The target is an acyl-CoA thioester hydrolase from Bacillaceae: MHKTTSRIQIRYGETDQMGVVYHANYVIYLEIGRTDFLASLGFKYNEMEESGYVSPVLSIDVHYKKALRYGDTATVYTWLEAYDGLKMTYGYTIVNENGETAVAAKSVHLCVTREGFRPVRVRTAFPELNKAYKLVLEGDA
The starting binder is a nanobody, numbered sequentially along the chain: QVQLQESGGGLVQAGGSLRLSCAASGSISSSFAVTWYRQAPGKQREWVATMEDDDRLYYASSVEGRFTLSRDNAKNTVYLQMNSLKPEDTAVYYCNLKFRLKFYWGQGTQVTVSS

Backbone model:
Amino acid sequence: MHKTTSRIQIRYGETDQMGVVYHANYVIYLEIGRTDFLASLGFKYNEMEESGYVSPVLSIDVHYKKALRYGDTATVYTWLEAYDGLKMTYGYTIVNENGETAVAAKSVHLCVTREGFRPVRVRTAFPELNKAYKLVLEGDA
Amino acid sequence: QVQLQESGGGLVQAGGSLRLSCAASGSISSSFAVTWYRQAPGKQREWVATMEDDDRLYYASSVEGRFTLSRDNAKNTVYLQMNSLKPEDTAVYYCNLKFRLKFYWGQGTQVTVSS
Repeated sequence: MHKTTSRIQIRYGETDQMGVVYHANYVIYLEIGRTDFLASLGFKYNEMEESGYVSPVLSIDVHYKKALRYGDTATVYTWLEAYDGLKMTYGYTIVNENGETAVAAKSVHLCVTREGFRPVRVRTAFPELNKAYKLVLEGDA
Repeated sequence: QVQLQESGGGLVQAGGSLRLSCAASGSISSSFAVTWYRQAPGKQREWVATMEDDDRLYYASSVEGRFTLSRDNAKNTVYLQMNSLKPEDTAVYYCNLKFRLKFYWGQGTQVTVSS
């Protein structure tokens, strides 16, 4: 399975009154992992945007299991959970330094035209990304 | 108008090293990314490592610490240094080069690691 790792140094400003990472900041860590995942396929959001397409988030599902604290190093694992040619579902786990799961999450995305936000199939906008998604999802469908 | 040539495969004993090369020529600049994949007989093709055009590096967990990507911009070449090779690293290795949202595939180079 094509699964990327992203290392996160937890910063003081990301913590809350309880002394742990404020729950909303985990969504930012997911974005870091997703950006690294696309990069590992040879794709960057800015290149996609310059080509006339953007990728909005439709939903994010986050399950908080263990806290992270200032000074911790966390690892985000990111993979392609599902892909139907139109929607991409990314899967994530964020683990602490002991390998214990702090967060499990999924996010669902589309590819749309930059002008007008009309949904477009990945094969039409980015034929090589479509091939890469199919390859890393199961290797063989 | 990019031509891609990969090389460096071979037969090596377990614990040995090989260096694969993925060289680009033609209408190209140093702003390209390279991804290595491998496929063992009867198995799914799997991702090995990626070097982005800004030199960010990504490795599969099975090779991290043993395989190292590097780049020679003068030759428009990306290298995969494979150290501490194991029999399970035996596969055909494919270079996939991305330049300006176009992708180029190599023909594959065989790596065989004997026990």
All structures and binding outcomes described here are computed by a structure prediction model; none has been measured in an assay.

## Candidate 1: R56Y

R56 lies in CDR2 of the binder, where its positive side chain forms a salt bridge with the target's D36. The replacement puts an aromatic, uncharged tyrosine there.

Applied to this binder, R56Y is predicted to be strongly detrimental to binding the target, so the parent sequence stays as it was. The model finds no reliable placement for the variant, and so offers no new contacts to read. A likely reason is the loss of the positive charge facing D36, which tyrosine cannot replace.

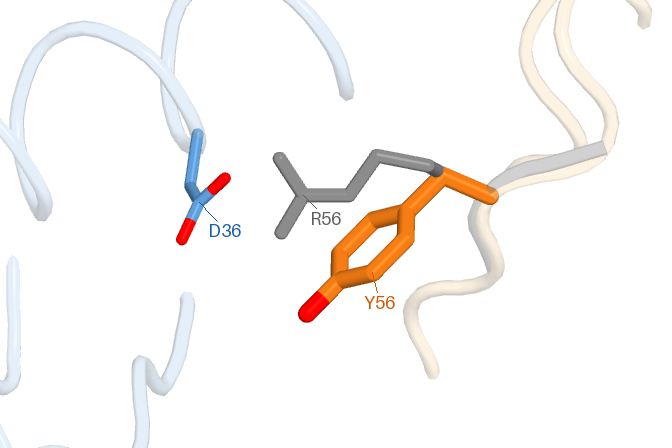
Close-up of R56Y laid onto the parent's pose, with the old side chain in gray, the new one in orange and the target's D36 in blue. In every panel, a dashed line is a polar contact in that particular model; only those that persist from model to model count as bonds in the text.

## Candidate 2: D53I/R56N/F103Y

Three replacements arrive together. In CDR2, D53 forms a salt bridge with the target's K44 but also sits near the like-charged E47, while R56 pairs with D36. In CDR3, F103 packs against the target's F43 and E128.

D53I/R56N/F103Y likely disfavors complex formation, and by a wide margin; the parent sequence is kept. No dependable pose emerges. Two of the replacements remove charges that were paired with the target, which may explain much of the loss, but the three effects cannot be separated here.

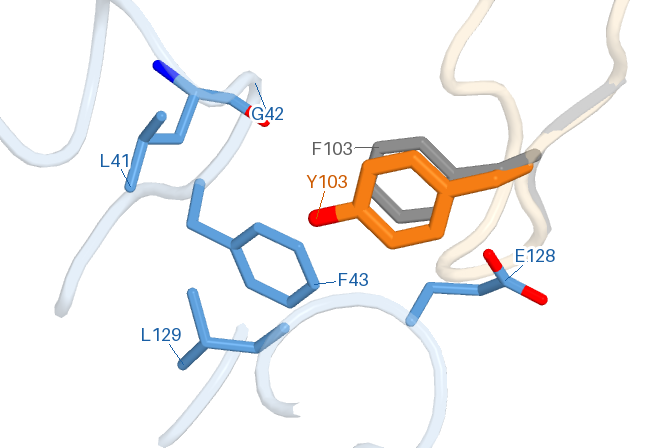
Close-up of F103Y laid onto the parent's pose, with the target's L41, G42, F43, E128 and L129.

## Candidate 3: Y58T

Y58, in CDR2, hydrogen-bonds to the target's D36 and packs its ring over D36, A39 and S40. Threonine keeps a hydroxyl group but is much smaller and has no ring.

In our computational screen, Y58T was predicted to weaken binding greatly, and the parent sequence is unchanged. The model cannot settle the variant on the target. Since a hydroxyl remains, the missing aromatic surface is the likelier cause.

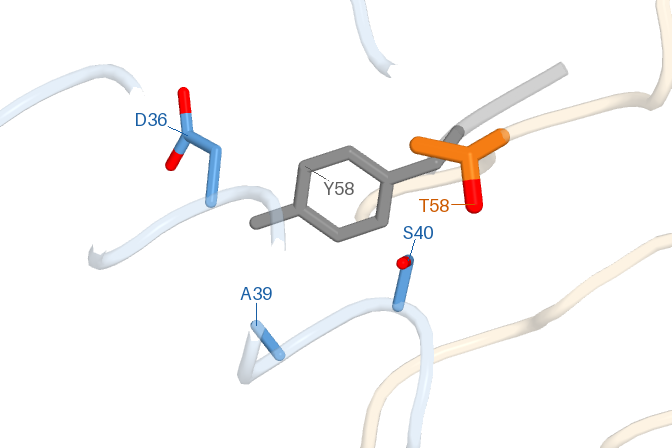
Close-up of Y58T, with the target's D36, A39 and S40.

## Candidate 4: T50A/Y58E/K98T

This candidate changes two CDR2 residues and one in CDR3. The side chain of T50 hydrogen-bonds to the backbone of the target's S40 and packs on that residue. Y58 makes the D36, A39 and S40 contacts already described. K98 hydrogen-bonds to the backbone of G42, packs on it, and forms a salt bridge with E47.

Binding affinity following T50A/Y58E/K98T is predicted to be much lower, and none of the three is carried forward. The modelled complex has no trustworthy arrangement. Y58E would set a negative charge near D36 in place of a ring, a plausible source of repulsion, though the other two replacements also give up polar contacts and may share the blame.

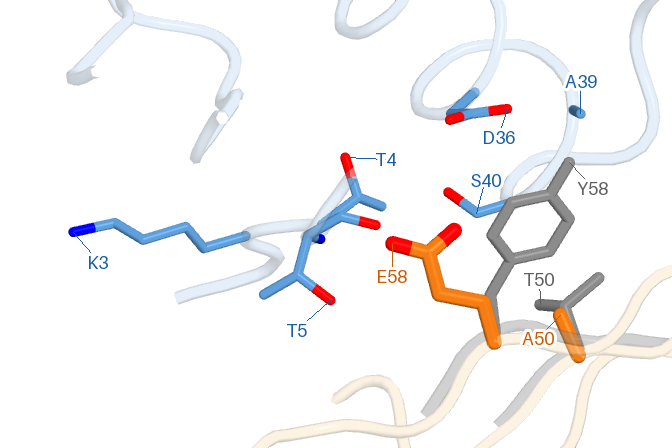
Close-up of Y58E and T50A laid onto the parent's pose, with the target's K3, T4, T5, D36, A39 and S40.

## Candidate 5: T35H

T35 sits in CDR1, and its side chain hydrogen-bonds to the backbone of the target's S40. Histidine is also polar, but considerably larger.

Applied to this binder, T35H is predicted to be detrimental to binding the target, and the parent sequence stands. The variant's pose is too uncertain to show what histidine would touch. Its extra bulk may not fit where threonine sat.

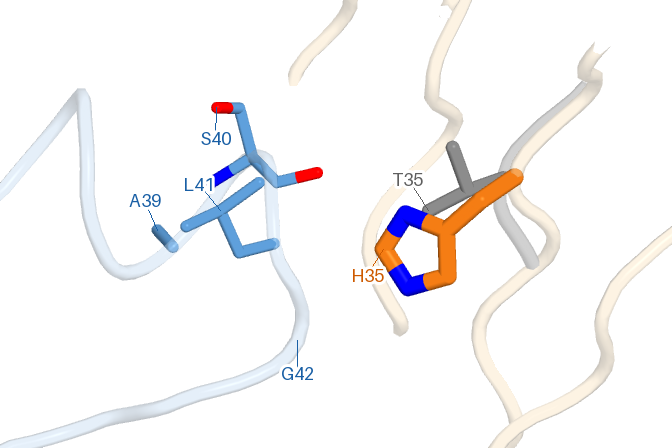
Close-up of T35H, with the target's A39, S40, L41 and G42.

## Candidate 6: E52K

E52, in CDR2, packs on the target's A39. Lysine is of similar length but reverses the charge from negative to positive.

E52K likely disfavors complex formation, with a large predicted loss, so E52 remains in the parent sequence. Again the model commits to no binding pose. The target's own K44 lies in this neighborhood, so a second positive charge probably meets repulsion.

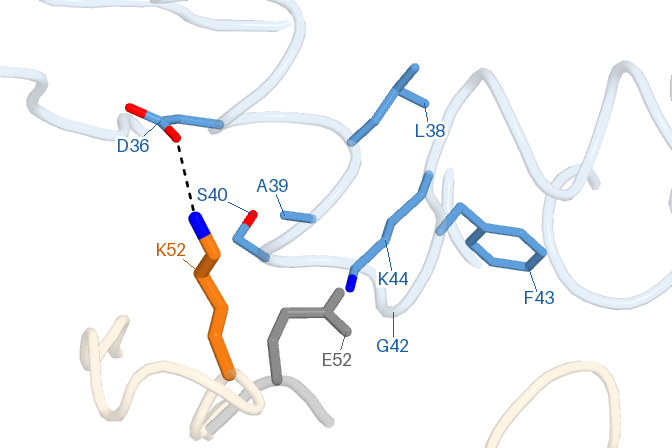
Close-up of E52K, with the target's D36, L38, A39, S40, G42, F43 and K44.

## Candidate 7: F103M

F103, in CDR3, packs on the target's F43 and E128. Methionine is also hydrophobic, but swaps the rigid ring for a flexible chain.

In our computational screen, F103M was predicted to strengthen binding, and it becomes part of the parent sequence. M103 still packs on F43 and E128, and the binder's K98 now packs on F43 as well. Methionine's flexibility may help it fit against F43 while keeping the contact greasy, though the small change in contacts does not fully explain the gain.

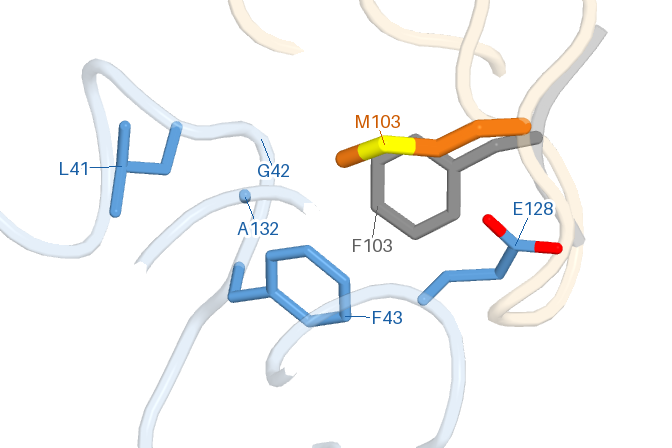
Close-up of F103M, with the target's L41, G42, F43, E128 and A132.

## Candidate 8: K98M

K98, in CDR3, hydrogen-bonds to the backbone of the target's G42, packs on G42 and F43, and forms a salt bridge with E47. Methionine is long as well, but uncharged and hydrophobic.

Binding affinity following K98M is predicted to be much lower, and K98 is retained. No settled pose is available for comparison. The replacement gives up the charge opposite E47, but the contacts alone do not show whether that is what matters.

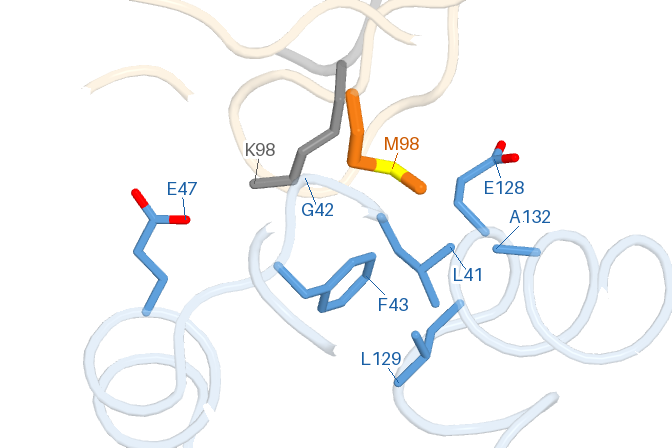
Close-up of K98M, with the target's L41, G42, F43, E47, E128, L129 and A132.

## Candidate 9: R56Y

The first replacement is tried again, now beside M103. R56 still forms its salt bridge with the target's D36, but it also lies near K44, which carries the same charge.

Applied to this binder, R56Y is predicted to be strongly detrimental to binding the target, and the parent sequence keeps its arginine. The variant once more lacks a well-defined placement. Removing R56 would relieve the tension with K44, yet losing the positive partner for D36 probably costs more.

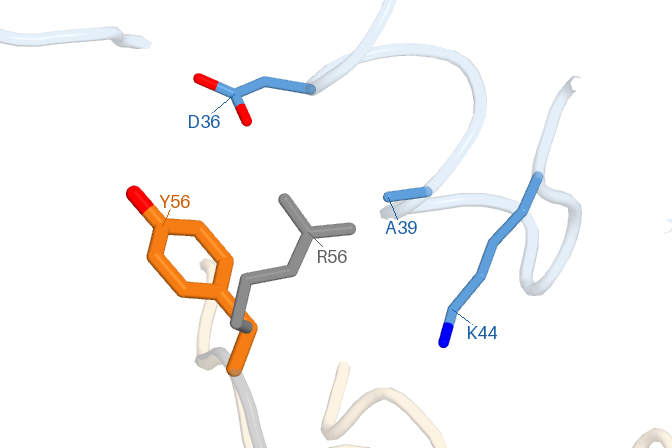
Close-up of R56Y laid onto the parent's pose, with the target's D36, A39 and K44.

## Candidate 10: D53E/R56P/Y58K

All three replacements fall in CDR2. D53 forms a salt bridge with the target's K44, R56 pairs with D36, and Y58 hydrogen-bonds to D36 while packing on D36, A39 and S40.

D53E/R56P/Y58K likely disfavors complex formation by a large margin, and the parent sequence is unaltered. The prediction yields no pose worth interpreting. D53E preserves the negative charge, whereas R56P removes a positive one and Y58K removes the ring; those two losses are the likelier culprits, though the trio does not isolate them.

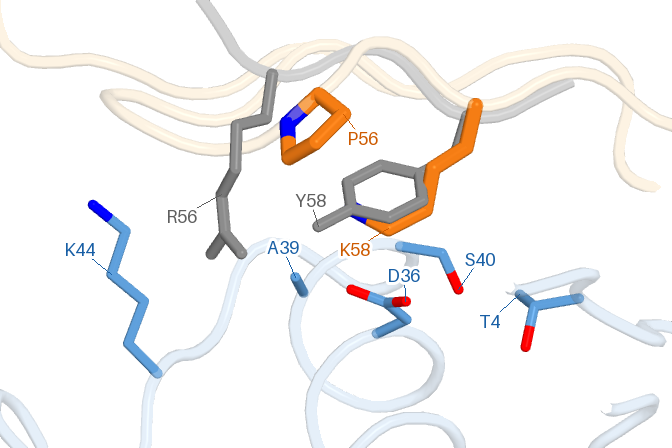
Close-up of Y58K and R56P laid onto the parent's pose, with the target's T4, D36, A39, S40 and K44.

## Candidate 11: L101I

L101, in CDR3, packs on the target's F43, E47 and F126. Isoleucine has the same size and hydrophobic character, but its side chain branches at a different point.

In our computational screen, L101I was predicted to weaken binding severely, and leucine stays in the parent sequence. I101 loses all three contacts and only grazes E128. With size and polarity unchanged, the difference in side-chain shape is the probable reason.

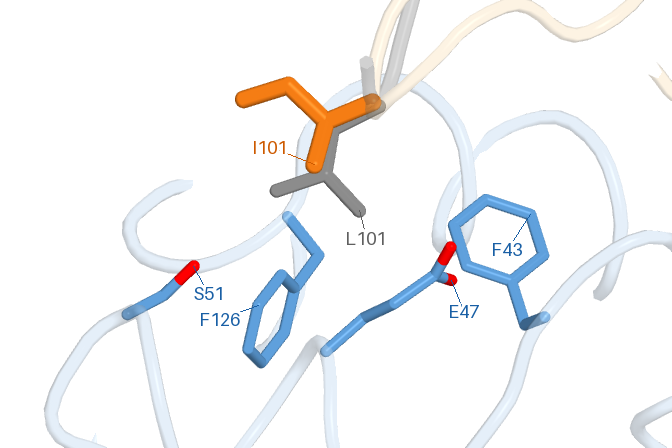
Close-up of L101I, with the target's F43, E47, S51 and F126.

## Candidate 12: E52Q

E52, in CDR2, packs on the target's A39 and G42. Glutamine has nearly the same shape but no charge.

Binding affinity following E52Q is predicted to be much higher, and the replacement joins F103M in the parent sequence. The side chain of Q52 hydrogen-bonds to the backbone of A39 and packs on G42 and K44. Elsewhere, W47 no longer packs on T4, D54 loses its salt bridge with K44, and R56 moves out of K44's range. The new hydrogen bond from an uncharged, polar side chain likely outweighs these losses.

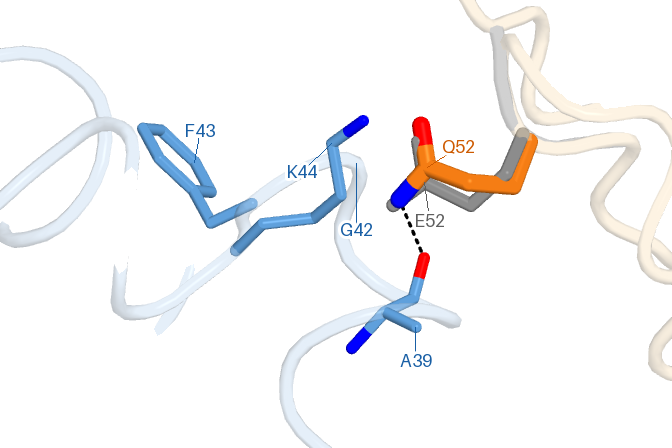
Close-up of E52Q, with the target's A39, G42, F43 and K44.

## Candidate 13: R56K

In the new parent sequence, R56 has only faint contact with the target's D36, A39 and K44. Lysine keeps the positive charge on a different side chain.

Applied to this binder, R56K is predicted to be neutral for binding the target, and the parent sequence retains R56. K56 makes no lasting contact with the target. With so little contact to lose and the charge preserved, a flat result is reasonable.

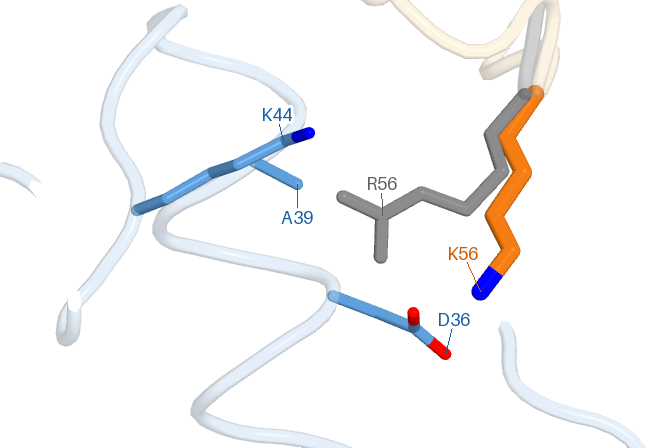
Close-up of R56K, with the target's D36, A39 and K44.

## Candidate 14: K98V

K98, in CDR3, still hydrogen-bonds to the backbone of the target's G42, packs on G42 and F43, and forms a salt bridge with E47. Valine is short, hydrophobic and uncharged.

K98V likely leaves complex formation unaffected, and it is not carried forward. V98 keeps the packing on G42 and F43 but loses both polar interactions. The binder's A33 gains contact with G42 as Q52 gives it up, and D53 comes near the like-charged E47. The retained hydrophobic packing may offset the lost charge pair.

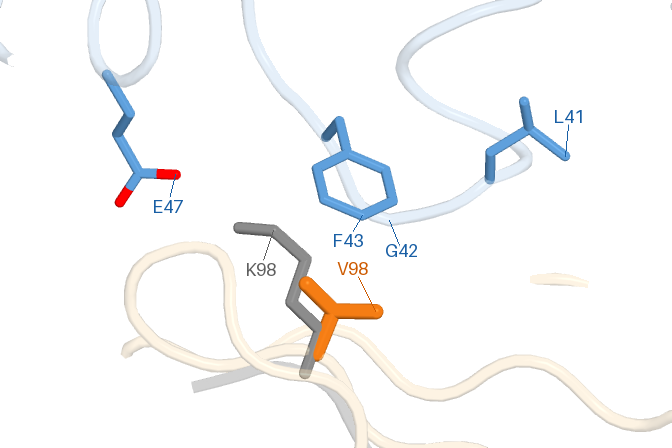
Close-up of K98V, with the target's L41, G42, F43 and E47.

## Candidate 15: S31D/D53S/K98V

K98V returns with two partners. S31, in CDR1, has no steady contact with the target; D53, in CDR2, forms a salt bridge with K44; and K98 makes the contacts just described.

In our computational screen, S31D/D53S/K98V was predicted to strengthen binding, and all three replacements enter the parent sequence. D31 forms a salt bridge with K44, despite lying near E47, while S53 hydrogen-bonds to K44. V98 packs on G42 and F43. A33 now packs on G42, Q52 also hydrogen-bonds to the backbone of F43, and L101 reaches M48. Because K98V alone was about neutral, the gain seems to depend on S31D, D53S or both, perhaps through the reworked polar contacts with K44.

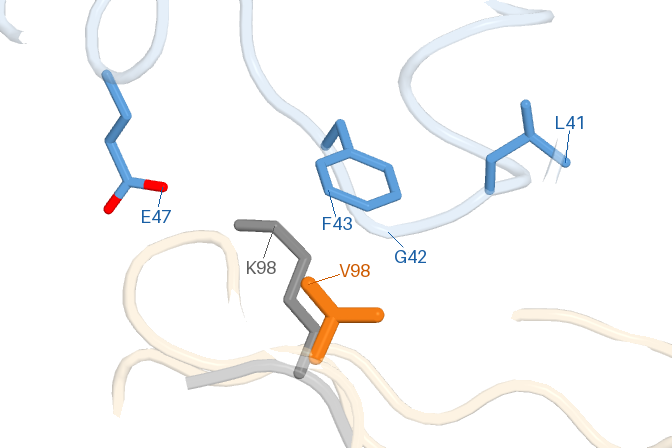
Close-up of K98V from this candidate, with the target's L41, G42, F43 and E47.

## Candidate 16: T50Y

T50, in CDR2, hydrogen-bonds through its side chain to the backbone of the target's S40 and packs on S40. Tyrosine also has a hydroxyl, but on a large aromatic ring.

Binding affinity following T50Y is predicted to be far lower, and the parent sequence keeps threonine. The model gives no clear position for the variant. Since a hydroxyl is still present, excess size is the likely problem.

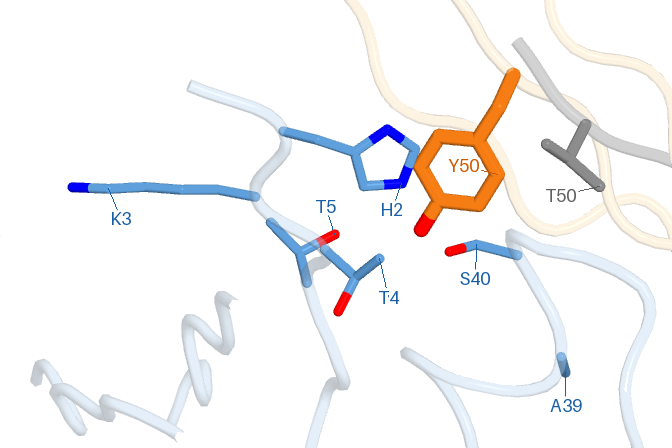
Close-up of T50Y, with the target's H2, K3, T4, T5, A39 and S40.

## Candidate 17: T35P/T50D/K102L

T35, in CDR1, lightly touches the target's S40 and L41. T50 makes its hydrogen bond and packing contact with S40, and K102, in CDR3, brushes E128.

Applied to this binder, T35P/T50D/K102L is predicted to be highly detrimental to binding the target, and none of it is adopted. No firm pose results. T50D replaces a small neutral side chain at the closest of these contacts with a charged one, which may do much of the harm, but the combination leaves each share unknown.

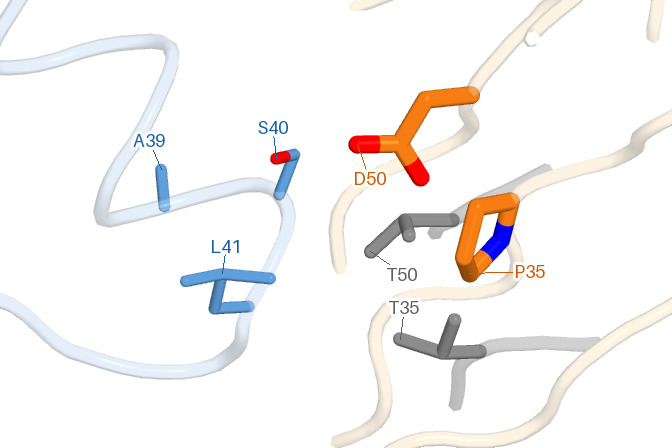
Close-up of T50D and T35P, with the target's A39, S40 and L41.

## What this target wants from a binder

The best candidate overall is the parent sequence reached with S31D/D53S/K98V, which also carries E52Q and F103M: QVQLQESGGGLVQAGGSLRLSCAASGSISSDFAVTWYRQAPGKQREWVATMQSDDRLYYASSVEGRFTLSRDNAKNTVYLQMNSLKPEDTAVYYCNLVFRLKMYWGQGTQVTVSS

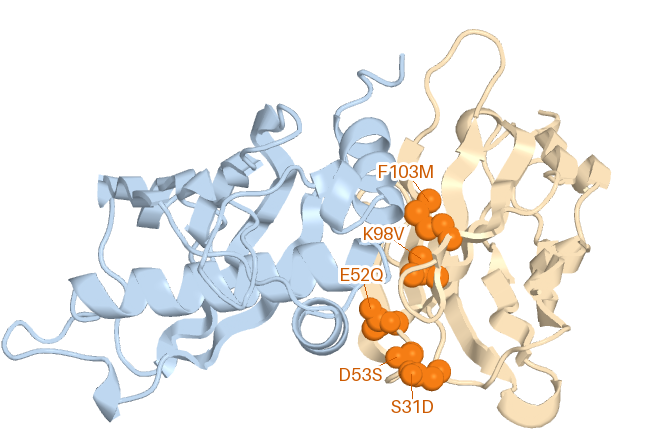
The whole final complex, with the target in pale blue, the binder in pale orange and the side chains that differ from the start as orange spheres.

The predictions favor a CDR2 that meets the target's D36 to S40 stretch with a tyrosine at 58, whose ring and hydrogen bond no tried replacement matches, and a small, neutral, hydroxyl-bearing threonine at 50. At 52 they favor an uncharged side chain that can hydrogen-bond, as glutamine does; lysine there is best avoided. Threonine also looks preferable at 35, although only histidine was tested there alone.

In CDR3, the region around F43 favors hydrophobic side chains of the right shape: leucine rather than isoleucine at 101, and methionine over phenylalanine at 103. Position 98 is less clear. Valine is tolerated in place of lysine, but methionine, tested in an earlier parent sequence, is not.

Around K44, an aspartate at 31 and a serine at 53 look favorable together, though their separate contributions are unknown. At 56, a positive charge is the safer choice: lysine matches arginine once Q52 is present, while tyrosine fails in both earlier parent sequences. The general caution is to avoid bulk at 50, lost aromatic surface at 58, and added positive charge beside K44.